A histidine, the only one in the chain, sat among small hydrophobic residues at the binding site on this target, a hydrogenase expression/formation protein from Sulfolobaceae. A series of nanobody variants was ranked against it. All structures and binding effects here were computed rather than measured, so they may be mistaken.

Target sequence: MCWAVPAKVISIDSDVMATVDLGGNTFKKVAIGVENLNKGDYVMVHAGVIIAKLSKEEVIENIKFIADQIRETAEIEGEDPDKAVNEYMSIMSGVLKELEGESNGR

Starting nanobody: EVQLVESGGGVVQPGGSLRLSCAASGFISNIIFMAWYRQAAGIERELIASILSSGRIGYVDSVKGRFTISRDNSENTMYLQMNSLRAEDTGLYYCARFALDGGIHAYWGQGTLVTVSS

The predicted pose of the binder on its target:
Amino acid sequence: MCWAVPAKVISIDSDVMATVDLGGNTFKKVAIGVENLNKGDYVMVHAGVIIAKLSKEEVIENIKFIADQIRETAEIEGEDPDKAVNEYMSIMSGVLKELEGESNGR
Amino acid sequence: EVQLVESGGGVVQPGGSLRLSCAASGFISNIIFMAWYRQAAGIERELIASILSSGRIGYVDSVKGRFTISRDNSENTMYLQMNSLRAEDTGLYYCARFALDGGIHAYWGQGTLVTVSS
Repeated sequence: MCWAVPAKVISIDSDVMATVDLGGNTFKKVAIGVENLNKGDYVMVHAGVIIAKLSKEEVIENIKFIADQIRETAEIEGEDPDKAVNEYMSIMSGVLKELEGESNGR
Repeated sequence: EVQLVESGGGVVQPGGSLRLSCAASGFISNIIFMAWYRQAAGIERELIASILSSGRIGYVDSVKGRFTISRDNSENTMYLQMNSLRAEDTGLYYCARFALDGGIHAYWGQGTLVTVSS
């Protein structure tokens, strides 16, 4: 996968490693490539490395971007694009609900 | 292309010390972080120490207090000072540099062997 993906920090496991949720309780251990990382932060993950922290708005923008890429790929491959997007959005639904439930302030 | 070369590995008794070096043959722009990894027989390579682009240093708990990562002022050489070595520290030690250049690009050395045995 050459795309960076949004994730949520579940735990800081050491000075150098964290566990993130890629959505739908898909947990991965990733290297920490940024300063001031905290449990609960939203981050961008690429090639097993946290490369940026994300605002709530940036998380939503990246989820939409990834959904659009999934739709286009399904169309090119002759797959059902609505089914493919719905599967991704189902995985990410917990993240989206959490962002709306937490606050509109940030 | 830029190459990383580790040196300083060897055989040492428990409680002993080694200093590993990692030299880069050239400049790598947009480094996110520099790191040491180790790989013991039969297990996956693990990250043990890192220096972020800001200069912030981190360690995995198993080496904290015993190992020290550092770099020279020219930033072409990175070091790992390993003190109070234990049998479980035996393995192949790799240096790495991770750069952001349209995506993540990782540069790896070939590794230097550390054996801790009586």

Numbering runs sequentially along each chain, not by an antibody scheme. At the start, the binder's F33 (CDR1) and F98 (CDR3) rested on target V49, and its I104 (CDR3) lay against target H46 and A47. CDR2 covered the target's G33–E35 loop, while framework L47 and K64 met the target's D15–M17 stretch. Each step made one substitution in the parent sequence, meaning the best design up to that point.

Step 1 was R56->K in CDR2, and the predicted outcome for target engagement was no change. Lysine lay against target E35 as arginine had, so either long, positive side chain seemed to suit this acidic neighbour. The parent sequence kept R56.

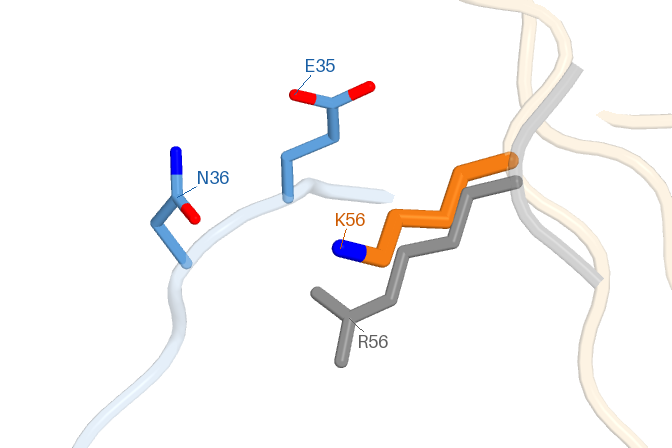
R56->K beside target E35 and N36, with the old side chain gray, the new one orange and target residues blue. Throughout, dashed lines are the polar contacts of just the one model drawn; some don't hold up in repeat predictions, and the text doesn't count them.

With I104->W in step 2, the binder was expected to bind about as tightly. Tryptophan stayed on target H46, added a backbone hydrogen bond to it and traded target A47 for I51. Binder F33 and F98 gained contacts, but binder Y59 lost its backbone hydrogen bond to target D15. These shifts may have cancelled out, and the substitution was not kept.

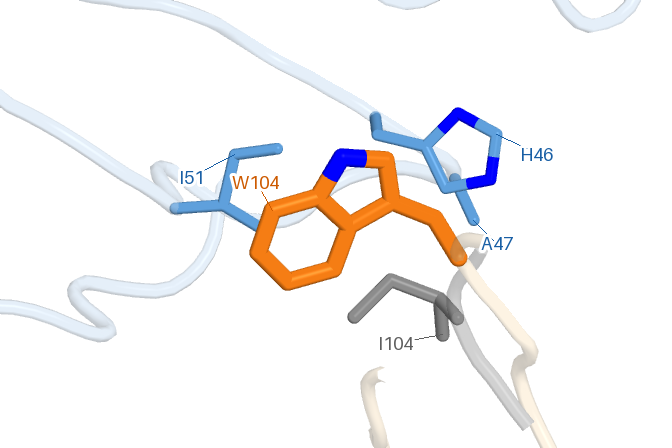
I104->W with target H46, A47 and I51.

With G103->Q in place in step 3, modelled binding was stronger than for the parent sequence. This CDR3 glycine had only grazed target H46, whereas glutamine packed against it, and binder L100 now reached target I51. A side chain here may have added contact surface and steadied a flexible loop. Q103 was carried forward.

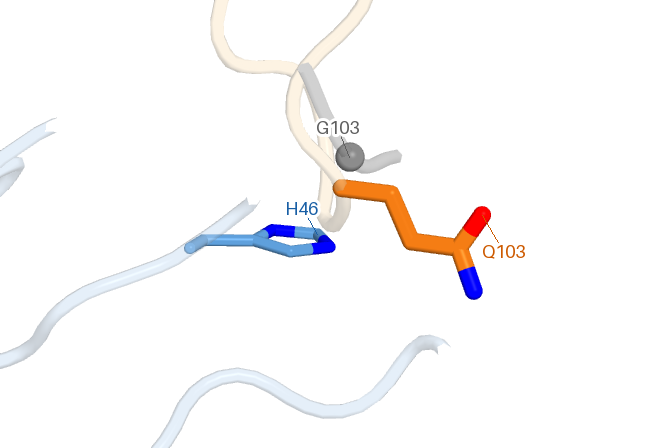
G103->Q next to target H46.

Step 4 evaluated A106->F in CDR3, which badly hurt predicted binding. Alanine had made no consistent contact with the target, yet with phenylalanine the complex could not be modelled reliably. The ring may have disturbed the loop, though there were no contacts to confirm that.

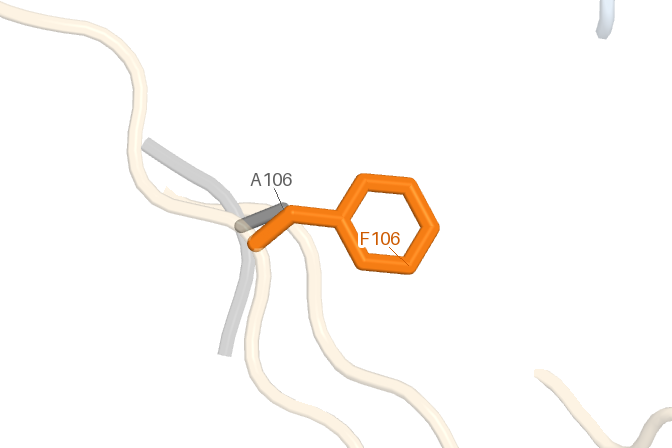
A106->F, with no target residue near enough to draw.

In step 5, the computed outcome of I104->A was an improvement. Isoleucine had by then touched target H46, A47 and V49, with a backbone hydrogen bond to H46, and alanine kept only the packing on H46. Elsewhere, binder R56 formed a salt bridge with target E35, and binder F33 and F98 reached target I32 and H46 respectively, although binder Y59 and L100 lost their contacts. The smaller residue possibly let the rest of the interface settle better. A104 joined the parent sequence.

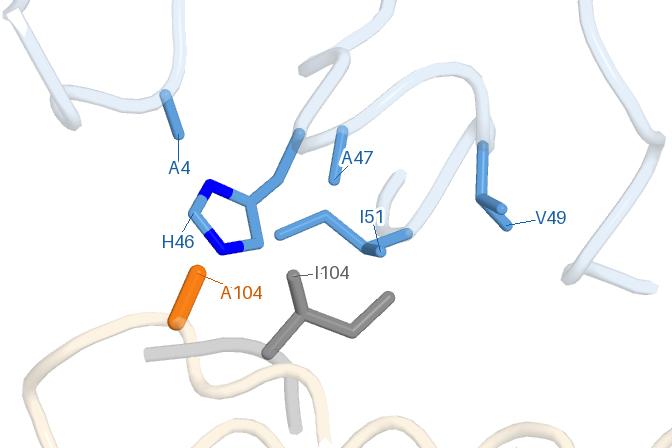
I104->A among target A4, H46, A47, V49 and I51.

With F98->Y in step 6, the binder was expected to bind less tightly. Tyrosine hydrogen-bonded to target H46 and touched target I51, but it left target A47, and binder R56 lost its salt bridge. The new bond perhaps failed to repay the cost of placing a hydroxyl on a largely nonpolar patch.

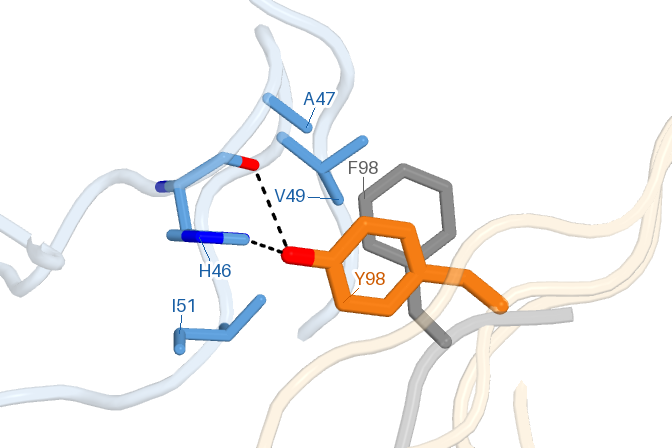
F98->Y with target H46, A47, V49 and I51.

With A106->Q in step 7, predicted binding was weaker than for the parent sequence. Alanine had brushed target H46 and A47, and glutamine brushed only A47. Binder F98 also came away from both, which suggested that extra bulk here acted indirectly, by displacing another CDR3 residue.

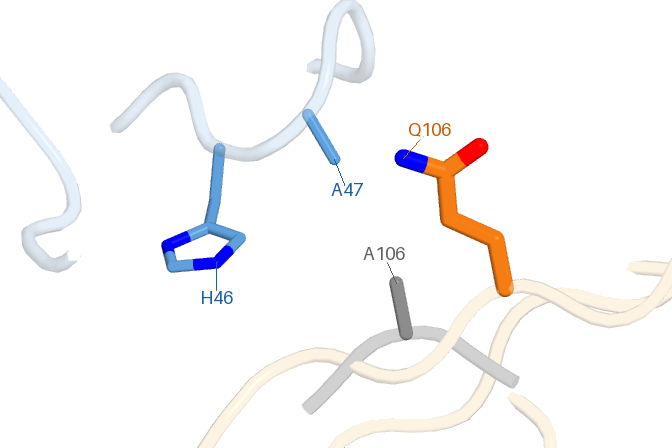
A106->Q near target H46 and A47.

Step 8 tested F33->M in CDR1, which helped modelled binding. Phenylalanine had spanned target A31, I32, G33 and V49, and methionine retained only G33 and V49. The binder's own I32 now met target G33, and binder L100 returned to target I51, while binder F98 left target H46. A flexible hydrophobic chain may have fitted better than a rigid ring, giving its neighbours room to approach. M33 was carried forward.

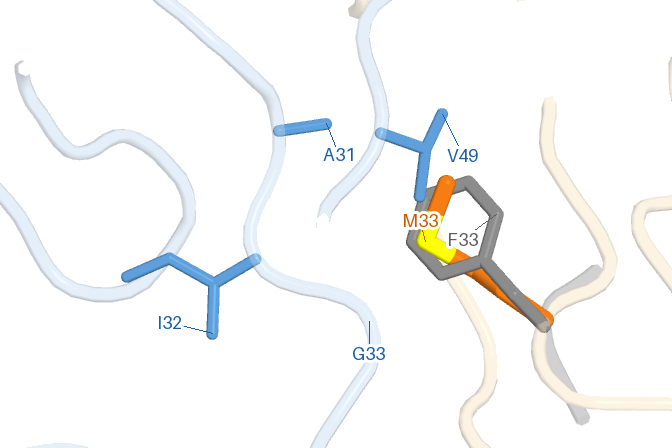
F33->M against target A31, I32, G33 and V49.

Step 9 was the reversal A104->I, and its predicted outcome was a large loss. Isoleucine regained target A47, V49 and the backbone hydrogen bond to H46. However, binder I32 and M33 both left target G33, and binder F98 left target A47. A closer local grip apparently came at the expense of packing elsewhere.

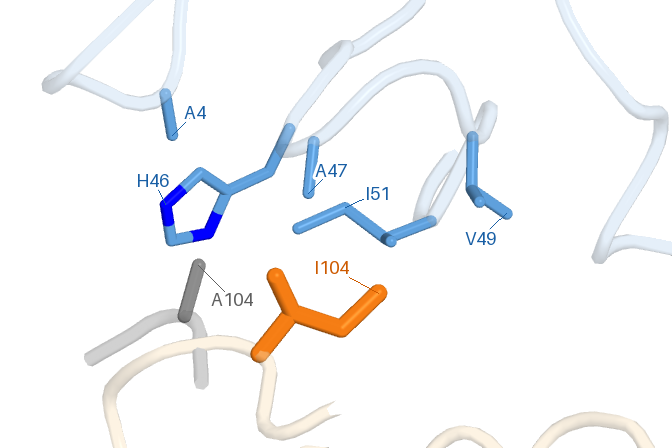
A104->I among target A4, H46, A47, V49 and I51.

With A104->V in step 10, the binder was expected to bind far less tightly. Valine added the backbone hydrogen bond to target H46 and touched target A47 and I51, while binder I32 lost target G33 and binder L100 lost target I51. Even this modest branched side chain seemed enough to shift the fit.

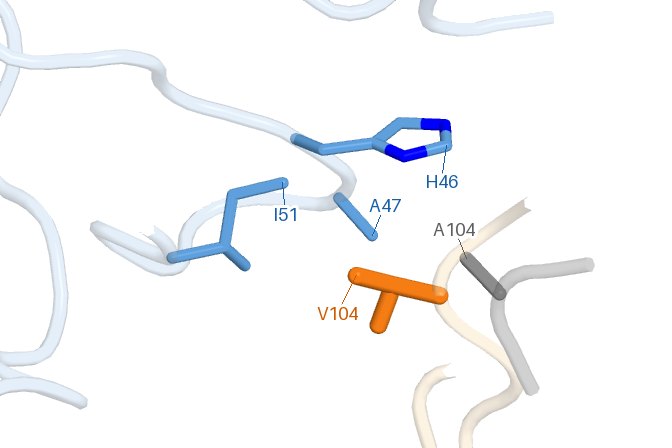
A104->V with target H46, A47 and I51, the old binder overlaid on the new pose.

With F98->Y in step 11, now alongside M33, computed binding was much weaker than for the parent sequence. Phenylalanine had covered target A47 and V49, but tyrosine held only V49 and this time made no hydrogen bond. Binder I32 also slipped off target G33. In both backgrounds, adding the hydroxyl went with losing target A47.

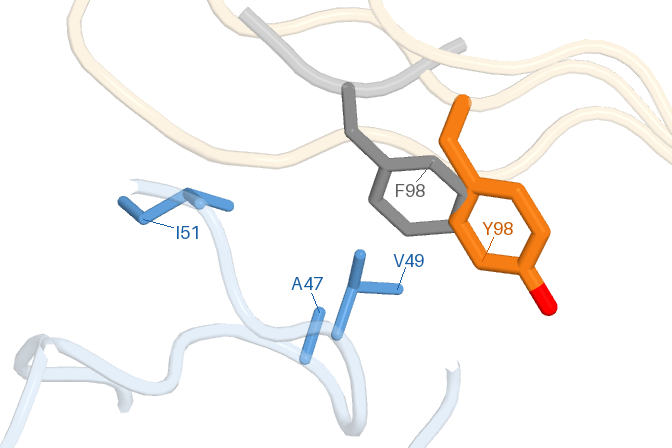
F98->Y beside target A47, V49 and I51.

Step 12 evaluated F98->L, which greatly hurt predicted binding. Leucine likewise kept target V49 and lost A47, and both CDR1 contacts with target G33 disappeared. New backbone hydrogen bonds to target D15 and H46 did not compensate. Since leucine is also nonpolar, the reach and flat shape of phenylalanine probably mattered.

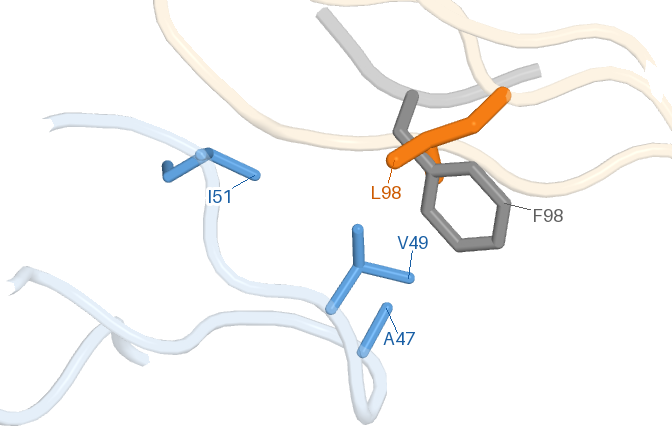
F98->L beside target A47, V49 and I51.

In step 13, the modelled outcome of A104->L was a loss. Leucine extended from target H46 to V49 and I51 and made the backbone hydrogen bond to H46, but binder M33 lost target G33 and V49, and binder I32 lost G33 too. The penalty was milder than for isoleucine or valine, perhaps because leucine branches farther from the backbone.

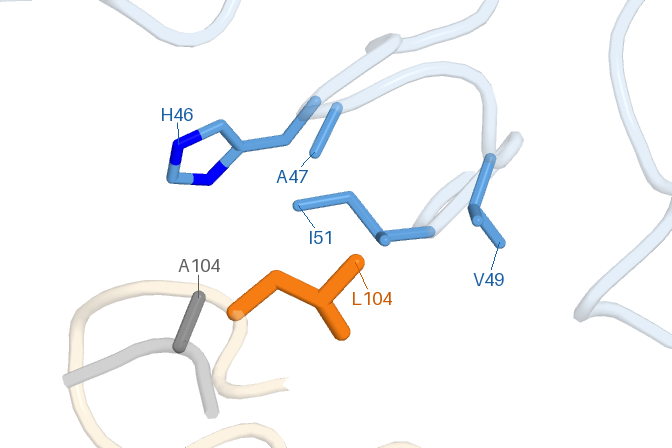
A104->L with target H46, A47, V49 and I51, the old binder overlaid on the new pose.

With L52->Y in step 14, the binder was expected to bind much less tightly. This CDR2 leucine had lain along target G33, V34 and E35. Tyrosine instead sat on target I32 and G33, hydrogen-bonding to the backbone of the former. Binder S54 and R56 stopped packing against target E35, and binder F98 left target A47, so the longer side chain may have levered CDR2 out of position.

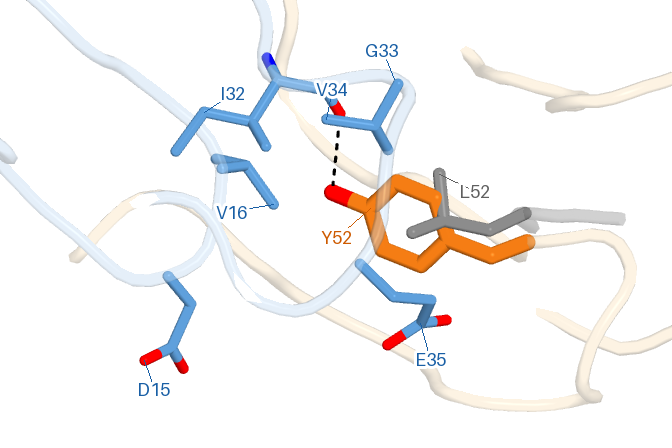
L52->Y with target D15, V16 and the I32–E35 loop.

With I32->W in the binder's CDR1 in step 15, predicted binding was far weaker than for the parent sequence. Isoleucine had bridged target G33 and I51, whereas the tryptophan variant gave no trustworthy bound structure. Crowding by the large indole was plausible, but no contacts were available to show it.

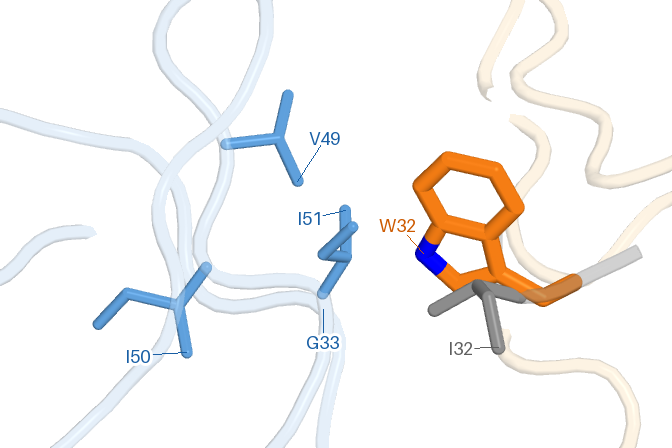
Binder I32->W near target G33, V49, I50 and I51.

Step 16 tested A104->T, which sharply hurt computed binding. Threonine stayed against target H46 and hydrogen-bonded to it, yet binder I32 and M33 lost target G33, and binder F98 lost target A47. Isoleucine had shed the same contacts, which pointed more to shape than to polarity.

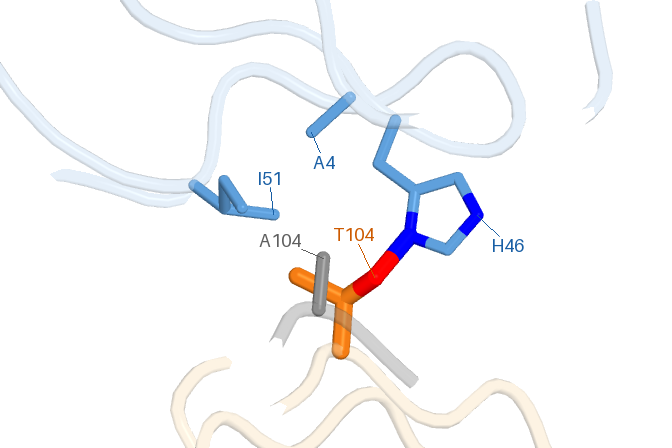
A104->T with target A4, H46 and I51.

In step 17, the predicted outcome of A104->Q was a large loss. Where alanine had rested on target H46, glutamine found no stable partner. Binder M33 left target G33 and binder F98 left target A47, so the long polar chain apparently disrupted the fit while offering nothing in return.

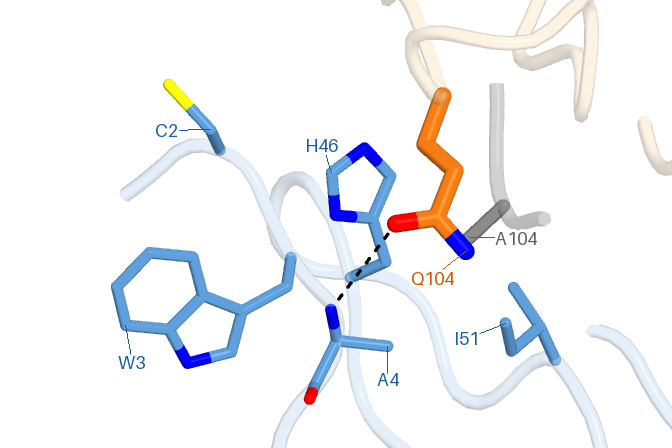
A104->Q with target C2, W3, A4, H46 and I51.

The best design overall was the one from step 8, F33->M/G103->Q/I104->A. It was predicted to bind far better than the start, and its interface was modelled with confidence.

Final nanobody: EVQLVESGGGVVQPGGSLRLSCAASGFISNIIMMAWYRQAAGIERELIASILSSGRIGYVDSVKGRFTISRDNSENTMYLQMNSLRAEDTGLYYCARFALDGQAHAYWGQGTLVTVSS

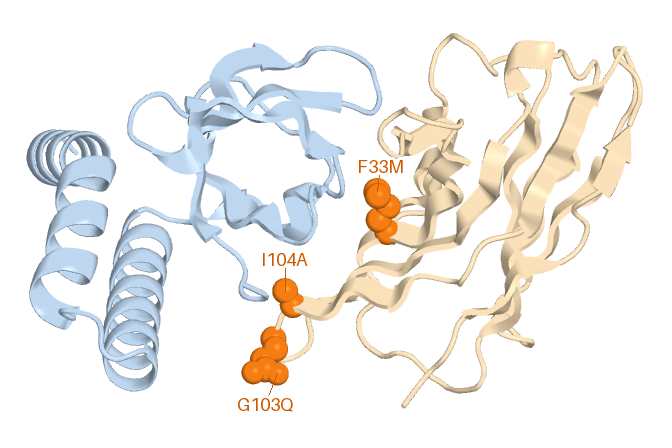
The whole final complex, with the target pale blue, the binder pale orange and the side chains changed from the start as orange spheres.

Taken together, the predictions favored closely fitted nonpolar side chains over target G33, A47, V49 and I51, supplied by binder I32, M33, F98 and L100. Methionine was preferred to phenylalanine at binder position 33, and phenylalanine to tyrosine or leucine at 98. Beside target H46, alanine did best at binder position 104, although the penalty did not simply track size, since tryptophan had matched isoleucine. Glutamine was preferred to glycine at 103, even though it was not among the final direct contacts.

Around that core, the favored design placed binder L52 along the target's G33–E35 loop, with S54 and a positive residue at 56 facing target E35. Framework L47 rested on target V16 and M17, and framework K64 paired with target D15, though neither was varied. The models argued against large aromatics at binder positions 32 and 52, and against enlarging the alanines at 104 and 106. They also gave no reward for an extra hydrogen bond to target H46 when CDR1 lost packing on target G33 in exchange.